Mutating an antibody Fv against a Streptomyces SsgA family regulator

The surface covered by this antibody ran from a group of helices, carrying both acidic and hydrophobic side chains, across a loop and onto strands lined with small residues and arginines. It belongs to an SsgA family regulator of sporulation and cell division from Streptomyces.

Target sequence: MRSLSLTIHTIPEPKIRVPLKAEFHYAVADPLTVLVELRASPSDVVSWVISRDLLFDGTTEPSGLGDVRLWPSGSGTRRVMYMKLEAHGTSCLLEMDPEPLEKWLLETFALVHPGTELCDVDWHAVTAGLMSD

Starting Fv: VH: DVQLQESGPSLVKPSQTLSLTCSVTGDLKLLGRISWIRKFPGNRLEYMGFVTLEGDTYYNPSLKSRISITRDTSKNQYYLDLNSVTTEDTATYYCANRGAAYWGQGTLVTVSA VL: DIVLTQSPATLSVTPGNSVSLSCRASQSVDDALHWYQQKSHESPRLLIKYADDLESGIPSRFSGSGSGTDFTLSINSVETEDFGMYFCQQSLNYQKTFGGGTKLEIK

In silico complex, binder last:
Amino acid sequence: MRSLSLTIHTIPEPKIRVPLKAEFHYAVADPLTVLVELRASPSDVVSWVISRDLLFDGTTEPSGLGDVRLWPSGSGTRRVMYMKLEAHGTSCLLEMDPEPLEKWLLETFALVHPGTELCDVDWHAVTAGLMSD
Amino acid sequence: DVQLQESGPSLVKPSQTLSLTCSVTGDLKLLGRISWIRKFPGNRLEYMGFVTLEGDTYYNPSLKSRISITRDTSKNQYYLDLNSVTTEDTATYYCANRGAAYWGQGTLVTVSA
Amino acid sequence: DIVLTQSPATLSVTPGNSVSLSCRASQSVDDALHWYQQKSHESPRLLIKYADDLESGIPSRFSGSGSGTDFTLSINSVETEDFGMYFCQQSLNYQKTFGGGTKLEIK
């Protein structure tokens, strides 16, 4: 499992930036997705499962539709990535540095190369698990 | 060393399907969605669409009924199919990486009877 | 569709002089406006991303400015290698569009 911890910001209103801790987790067992944990306090954690592909494309150009949308933006010498998350009629706008996330995602692609994500899946075990639910 | 290269026929007859391949070589920094863009005679550029690493697509609405963009991840190859072509589809076709920092050399496709 | 109008269509300049190229969007694209150069028989080359962010490896004589609907590409002290076509492109959403281009040619 690979993890990245970043301090990012939520943007509740224009010109207001509130820091929070974001943790990104990647596991070979779940090769297509990244678990994103957003921690406002030790007891306030919100989790999102987001496509690795969607995150990676979002560091460079607009990515996603609906509940998860990412887009880069730049002002002079500083670039950021915005992430908008929508659930249950509410939304959250996040601002982060795309560079450490992009670099970390490249490490996950070296770990599980694109197009090989399902090669290690035991389809008999997956089928058995689905039937038991 | 990173390259994208388009390949396919240079001449296609009207009503046929135009089929092109984009081959990607180089390091992992080119991973991500691959886009197809075309340039008509007279220097007009049109964004055609993309395919993601997982096979999700976006197609320009002007082409949506005729276009298919796919990939074979084991070969690092990306495919453009454009159905029912006319002479108005004559253009130079490019593929480009995520963020369009790298473009293929382009391949001219002429649609002529 | 978001229409990008580039002006002038052709711009003649003597090397060493400075120029500005204009791109105007039919609606706001925020800062999601990019500039490409294309020389004869070459592929497009990204110069400026997100209005003013110079792409790595591009000479510092190139700069971009603007936001919303009006954008400018500036070239200070034009060099002979700078002649060719210049295109703007917006990426506000997935439906990307390009301007009609400005031809920069030697005077």

All structures and outcomes here were computed rather than measured, with each change in binding reflecting how a structure prediction model rated the interface. Each variant was built on the best design so far, called the baseline, and compared with it. Antibody residues are marked VH or VL, and numbering is sequential along each chain.

1. VH L53V, in CDR-H2, was predicted to be strongly deleterious. The leucine had rested against target D53, F109 and P114, whereas the valine variant could not be placed reliably on the target. A shorter reach toward that patch may have been more than this starting interface could tolerate.

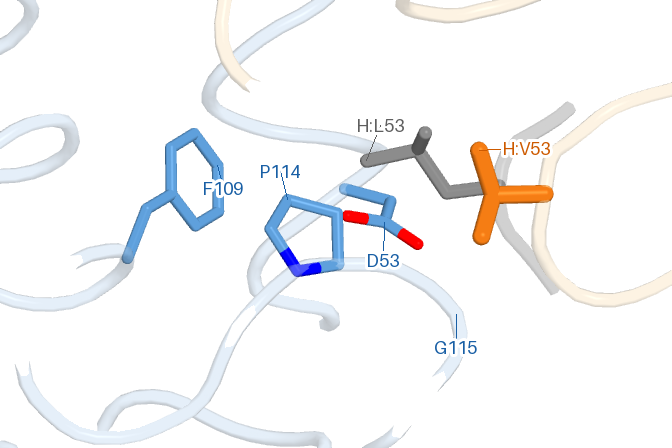
VH L53V with target D53, F109, P114 and G115, showing the old side chain in gray, the new one in orange and target residues in blue. Here and below, any dashes link polar atoms that lie close in one sampled model; the description keeps to bonds found in a majority of the models.

2. The framework mutation VL K49G underperformed badly in silico. The lysine had sat close to target R79, so removing it might have eased a repulsion, yet the model found no convincing binding mode. Perhaps the side chain supported the neighboring CDR-L2 in a way that flexible glycine could not.

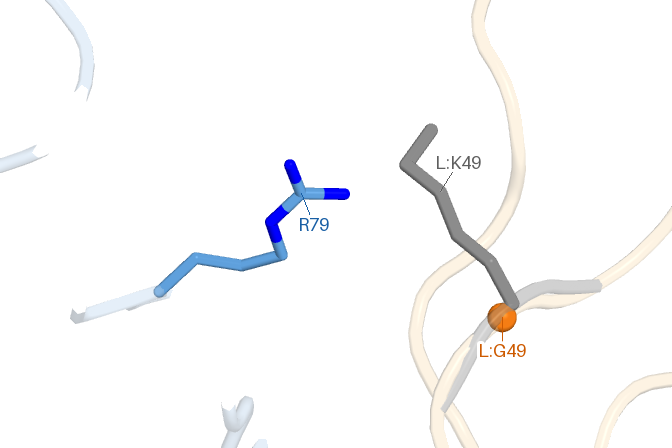
VL K49G near target R79, with the variant laid onto the baseline's pose.

3. VH L31I, in CDR-H1, was predicted to be neutral and was not kept. Leucine had touched target F109 and P114, while isoleucine reached only P114, and VH R98 lost its packing against target D57. A hydrophobic contact with the proline may have been enough here.

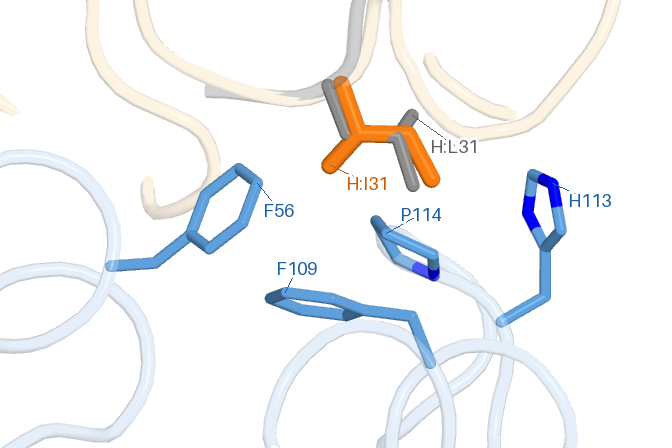
VH L31I with target F56, F109, H113 and P114.

4. With VH L53K, the Fv was expected to be a much weaker binder. Leucine's contacts with target D53, F109 and P114 gave way to an uncertain placement. Lysine could in principle pair with the aspartate, but a charge probably sat poorly beside the phenylalanine and proline.

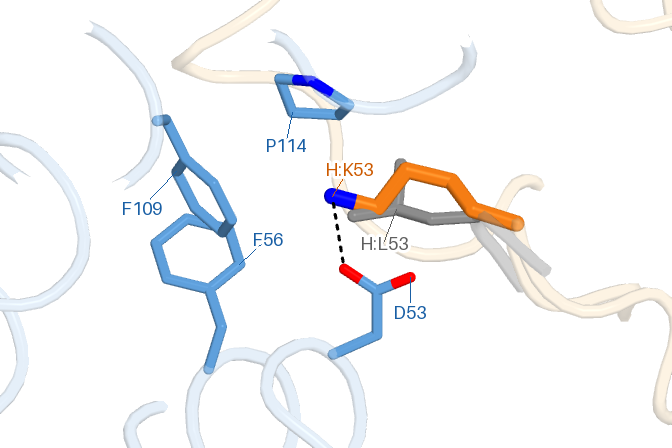
VH L53K with target D53, F56, F109 and P114.

5. VH R33K, in CDR-H1, underperformed by a wide margin in silico. The arginine had formed salt bridges with target D57 and E61 and a hydrogen bond to the backbone of target P62. Lysine kept the charge but yielded no dependable complex, suggesting that arginine's broad guanidinium group was needed to engage several partners at once.

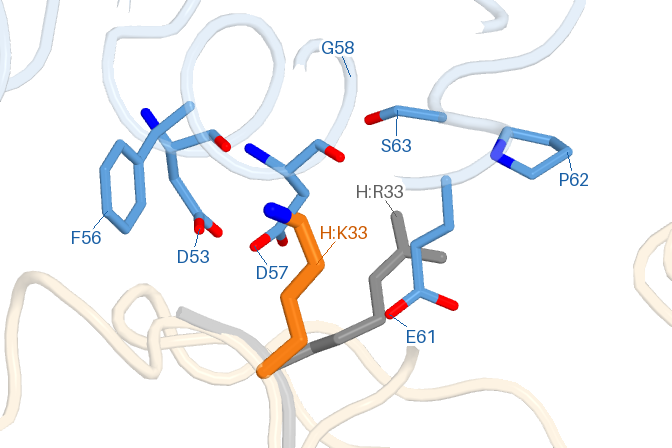
VH R33K laid onto the baseline's pose, with target residues including D57, E61 and P62.

6. VH L28I, in CDR-H1, was expected to bind about as well as the baseline, which stayed in place. Leucine had leaned on target A110, and isoleucine met target L106 and V126 instead. One hydrophobic contact apparently substituted for another.

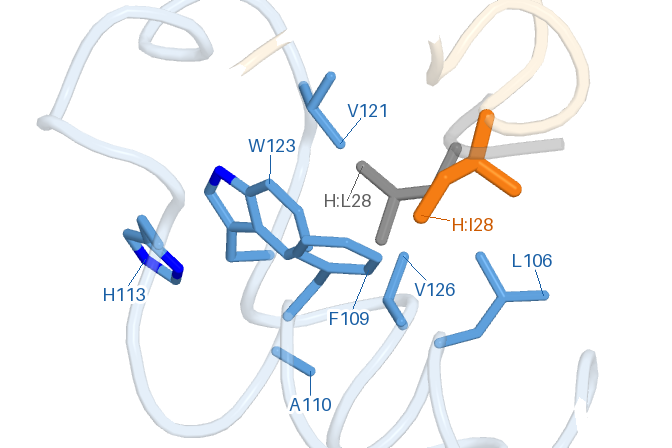
VH L28I among target residues including L106, F109, A110 and V126.

7. VH E54S, in CDR-H2, was predicted to be beneficial and became the baseline. Glutamate had pressed against target D53, putting two negative charges together. Serine hydrogen-bonded to that aspartate through both its side chain and its backbone, so the gain plausibly came from exchanging a repulsion for an attraction.

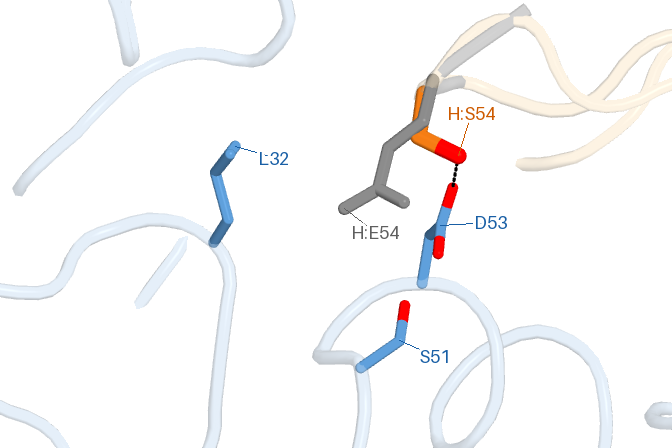
VH E54S with target L32, S51 and D53.

8. VH L53V, now alongside VH S54, was predicted to be neutral and was not carried forward. Valine held on to target P114 but lost D53 and F109, and VH L31 lost contact with target F56. Only VH E54S separated this variant from the first, so the serine's hydrogen bonds may have made the lost packing affordable.

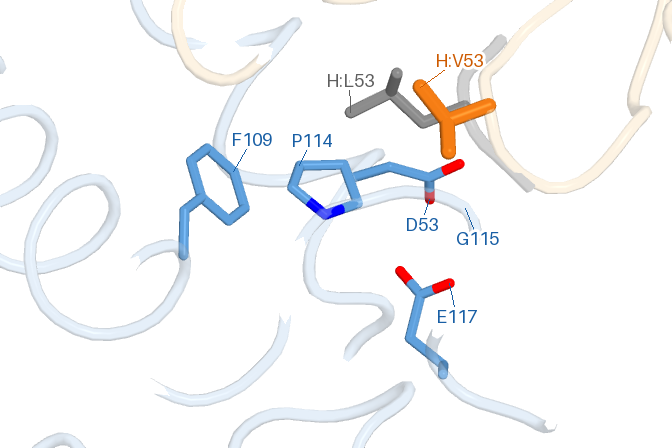
VH L53V with target D53, F109, P114, G115 and E117.

9. VH R98N, in CDR-H3, was expected to give a far weaker binder. Arginine had packed against target F56, D57 and T60, hydrogen-bonded to T59, T60 and the F56 backbone, and formed a salt bridge with E102. The variant could not be positioned with confidence, likely because a short, neutral asparagine could not span that network.

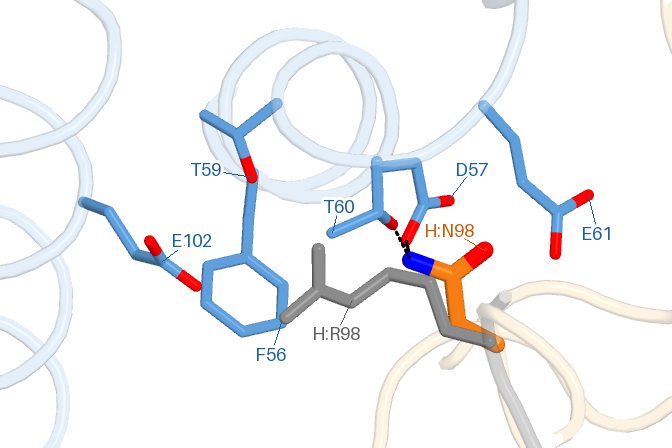
VH R98N with target F56, D57, T59, T60, E61 and E102.

10. VH A100L, also in CDR-H3, outperformed the baseline in silico and was kept. Alanine had only grazed target E61, and leucine made no lasting target contact. VH R33 gained packing against target E61, while VH L31 lost target F56, and VH R98 lost its packing on target D57 and its hydrogen bond to target T60. These contacts do not explain the gain, though an effect on loop shape is possible.

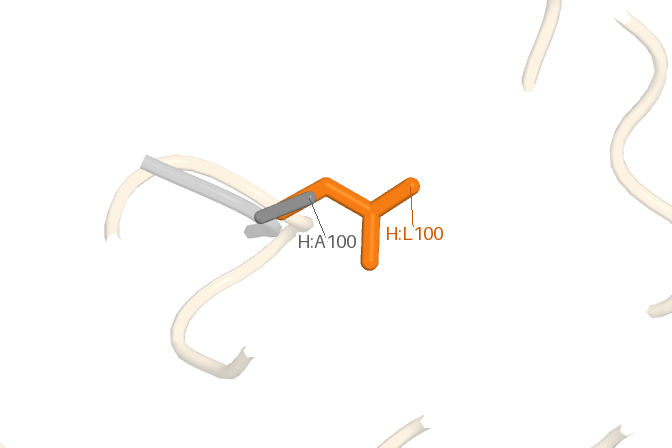
VH A100L, with no target residue close enough to be drawn.

11. VH S54R was predicted to be highly deleterious. Serine's side-chain and backbone hydrogen bonds to target D53 disappeared, and arginine merely lay against the aspartate without a salt bridge. The site seemed to suit a small hydrogen-bond donor better than a bulky opposite charge.

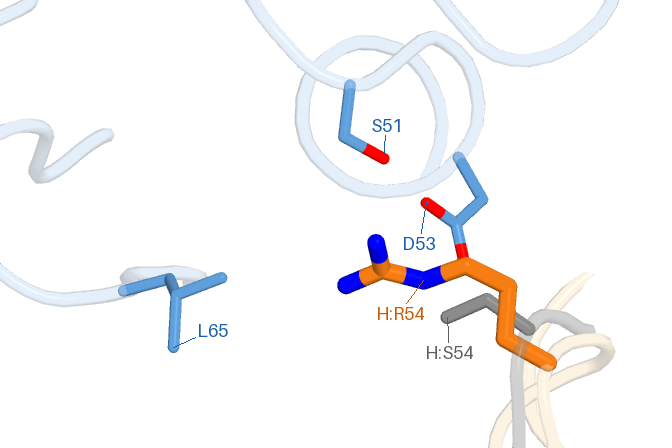
VH S54R with target S51, D53 and L65.

12. VL D53Q, in CDR-L2, was expected to make a stronger binder and joined the baseline. The aspartate's original salt bridge with target R79 had by now faded to a marginal contact. Glutamine instead hydrogen-bonded to the backbone of target S73, while VL D52 gained packing against target S75 and a hydrogen bond to the target G76 backbone. VH R33 also added a hydrogen bond to target S63. A longer, neutral amide probably matched this strand's exposed backbone better.

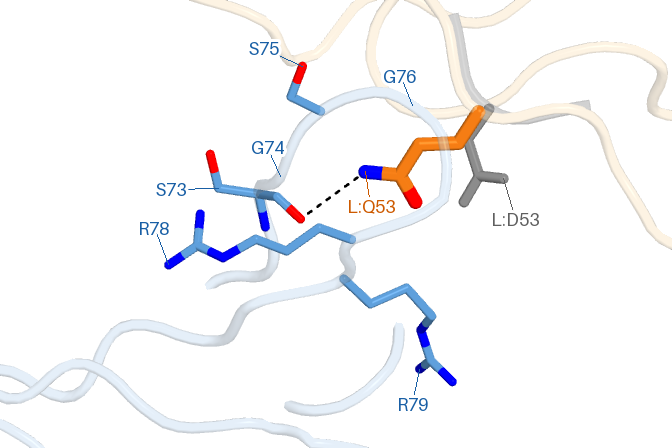
VL D53Q with target S73, G74, S75, G76, R78 and R79.

13. VH L53P underperformed severely in silico. Leucine had contacted target D53 and P114, and proline retained only P114. Changes spread further: VH K29 took over target A110 and F109 from VH L28 and VH L31, and VH R98 traded its hydrogen bond to the target F56 backbone for one to T60. Proline's constrained backbone may have distorted CDR-H2 and shifted its neighbors.

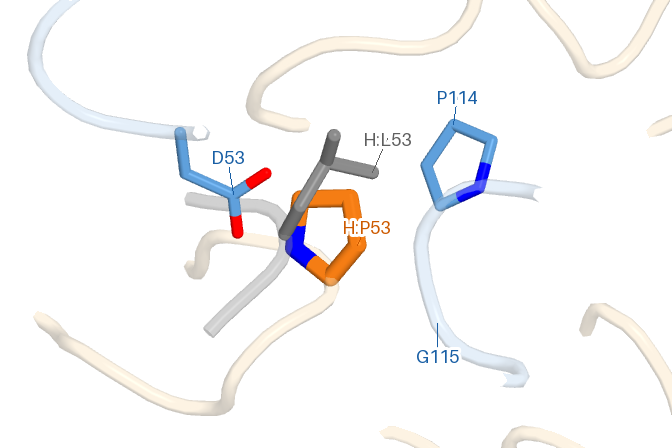
VH L53P with target D53, P114 and G115.

14. VH S54R, this time on the baseline carrying VL Q53, was again predicted to be deleterious, though less severely. Simple packing once more replaced the hydrogen bonds to target D53, which was the likely cost. Elsewhere, VH L31 picked up target H113 and VL Y94 lost target L65.

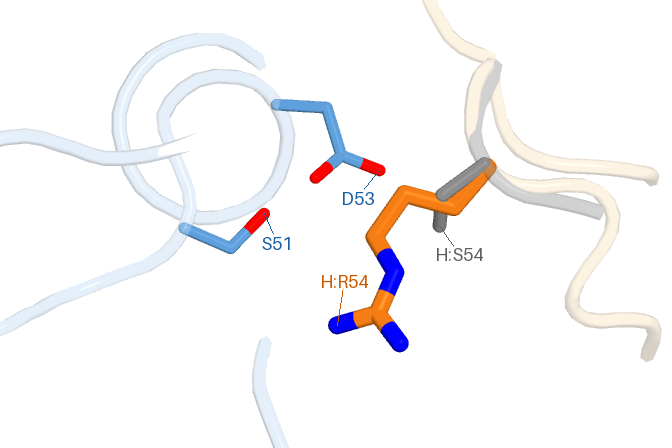
VH S54R with target S51 and D53.

15. VL Y50H, in CDR-L2, performed on a par with the baseline in silico and was not adopted. Both rings sat against target P72 and S73, suggesting that either flat side chain could serve. VL Q53 gained a contact with target G76, while VH R33 lost its hydrogen bond to target S63.

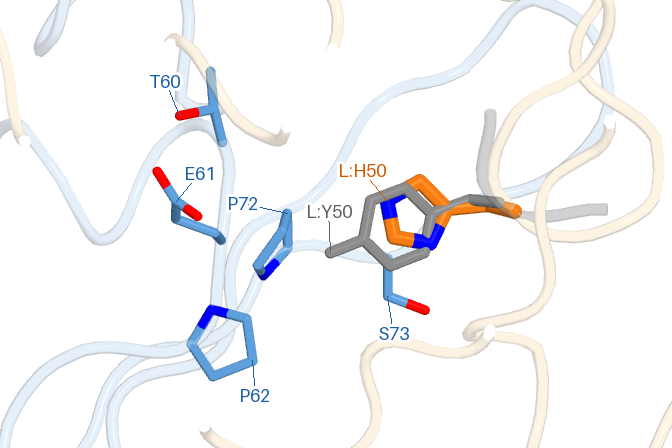
VL Y50H with target T60, E61, P62, P72 and S73.

16. VL D31F, in CDR-L1, was expected to yield a weaker binder. Aspartate had hydrogen-bonded to target S73 and the G74 backbone, whereas phenylalanine only rested on target S75. The bond from VH R33 to target S63 was also lost. Hydrophobic bulk was apparently a poor exchange for polar contacts on this strand.

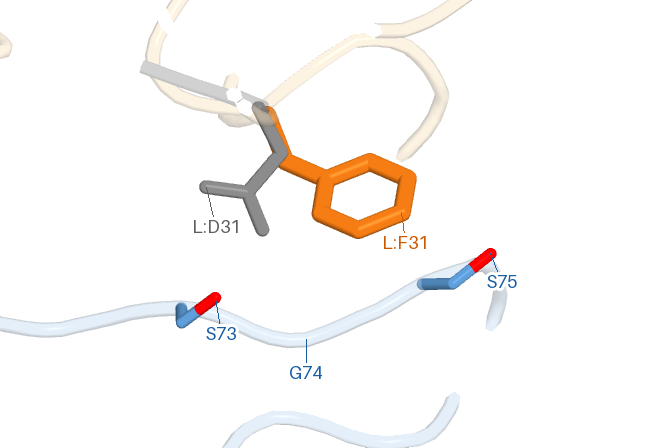
VL D31F with target S73, G74 and S75.

The best design overall was variant 12, which combined VH E54S, VH A100L and VL D53Q. It far outperformed the starting Fv in silico, and its interface was predicted with confidence.

Final Fv: VH: DVQLQESGPSLVKPSQTLSLTCSVTGDLKLLGRISWIRKFPGNRLEYMGFVTLSGDTYYNPSLKSRISITRDTSKNQYYLDLNSVTTEDTATYYCANRGLAYWGQGTLVTVSA VL: DIVLTQSPATLSVTPGNSVSLSCRASQSVDDALHWYQQKSHESPRLLIKYADQLESGIPSRFSGSGSGTDFTLSINSVETEDFGMYFCQQSLNYQKTFGGGTKLEIK

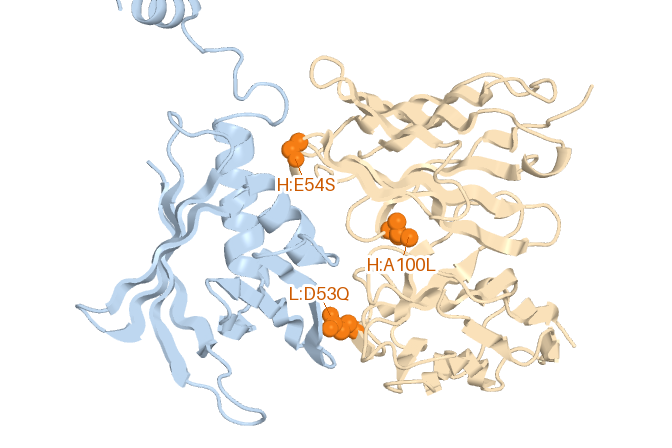
The final complex, with the target in pale blue, the Fv in pale orange and the side chains of VH S54, VH L100 and VL Q53 as orange spheres.

Against this target, the predictions favored two arginines at the center of the interface: VH R33 facing target D57 and E61, and VH R98 reaching target F56, T59 and E102. Beside target D53, they preferred a small hydrogen-bonding serine at VH 54. Along target S73 to G76, they favored polar side chains able to bond to the backbone, namely VL D31 and VL Q53, with either tyrosine or histidine at VL 50.

The patch around target F109, A110 and P114 suited aliphatic residues: leucine or isoleucine at VH 28 and VH 31, and leucine at VH 53, where valine was tolerated only alongside VH S54. Leucine was also preferred to alanine at VH 100, for no clear reason at the interface. The predictions argued against glutamate or arginine at VH 54, lysine or proline at VH 53, phenylalanine at VL 31 and glycine at VL 49, and against replacing either central arginine, even with lysine in the case of VH R33.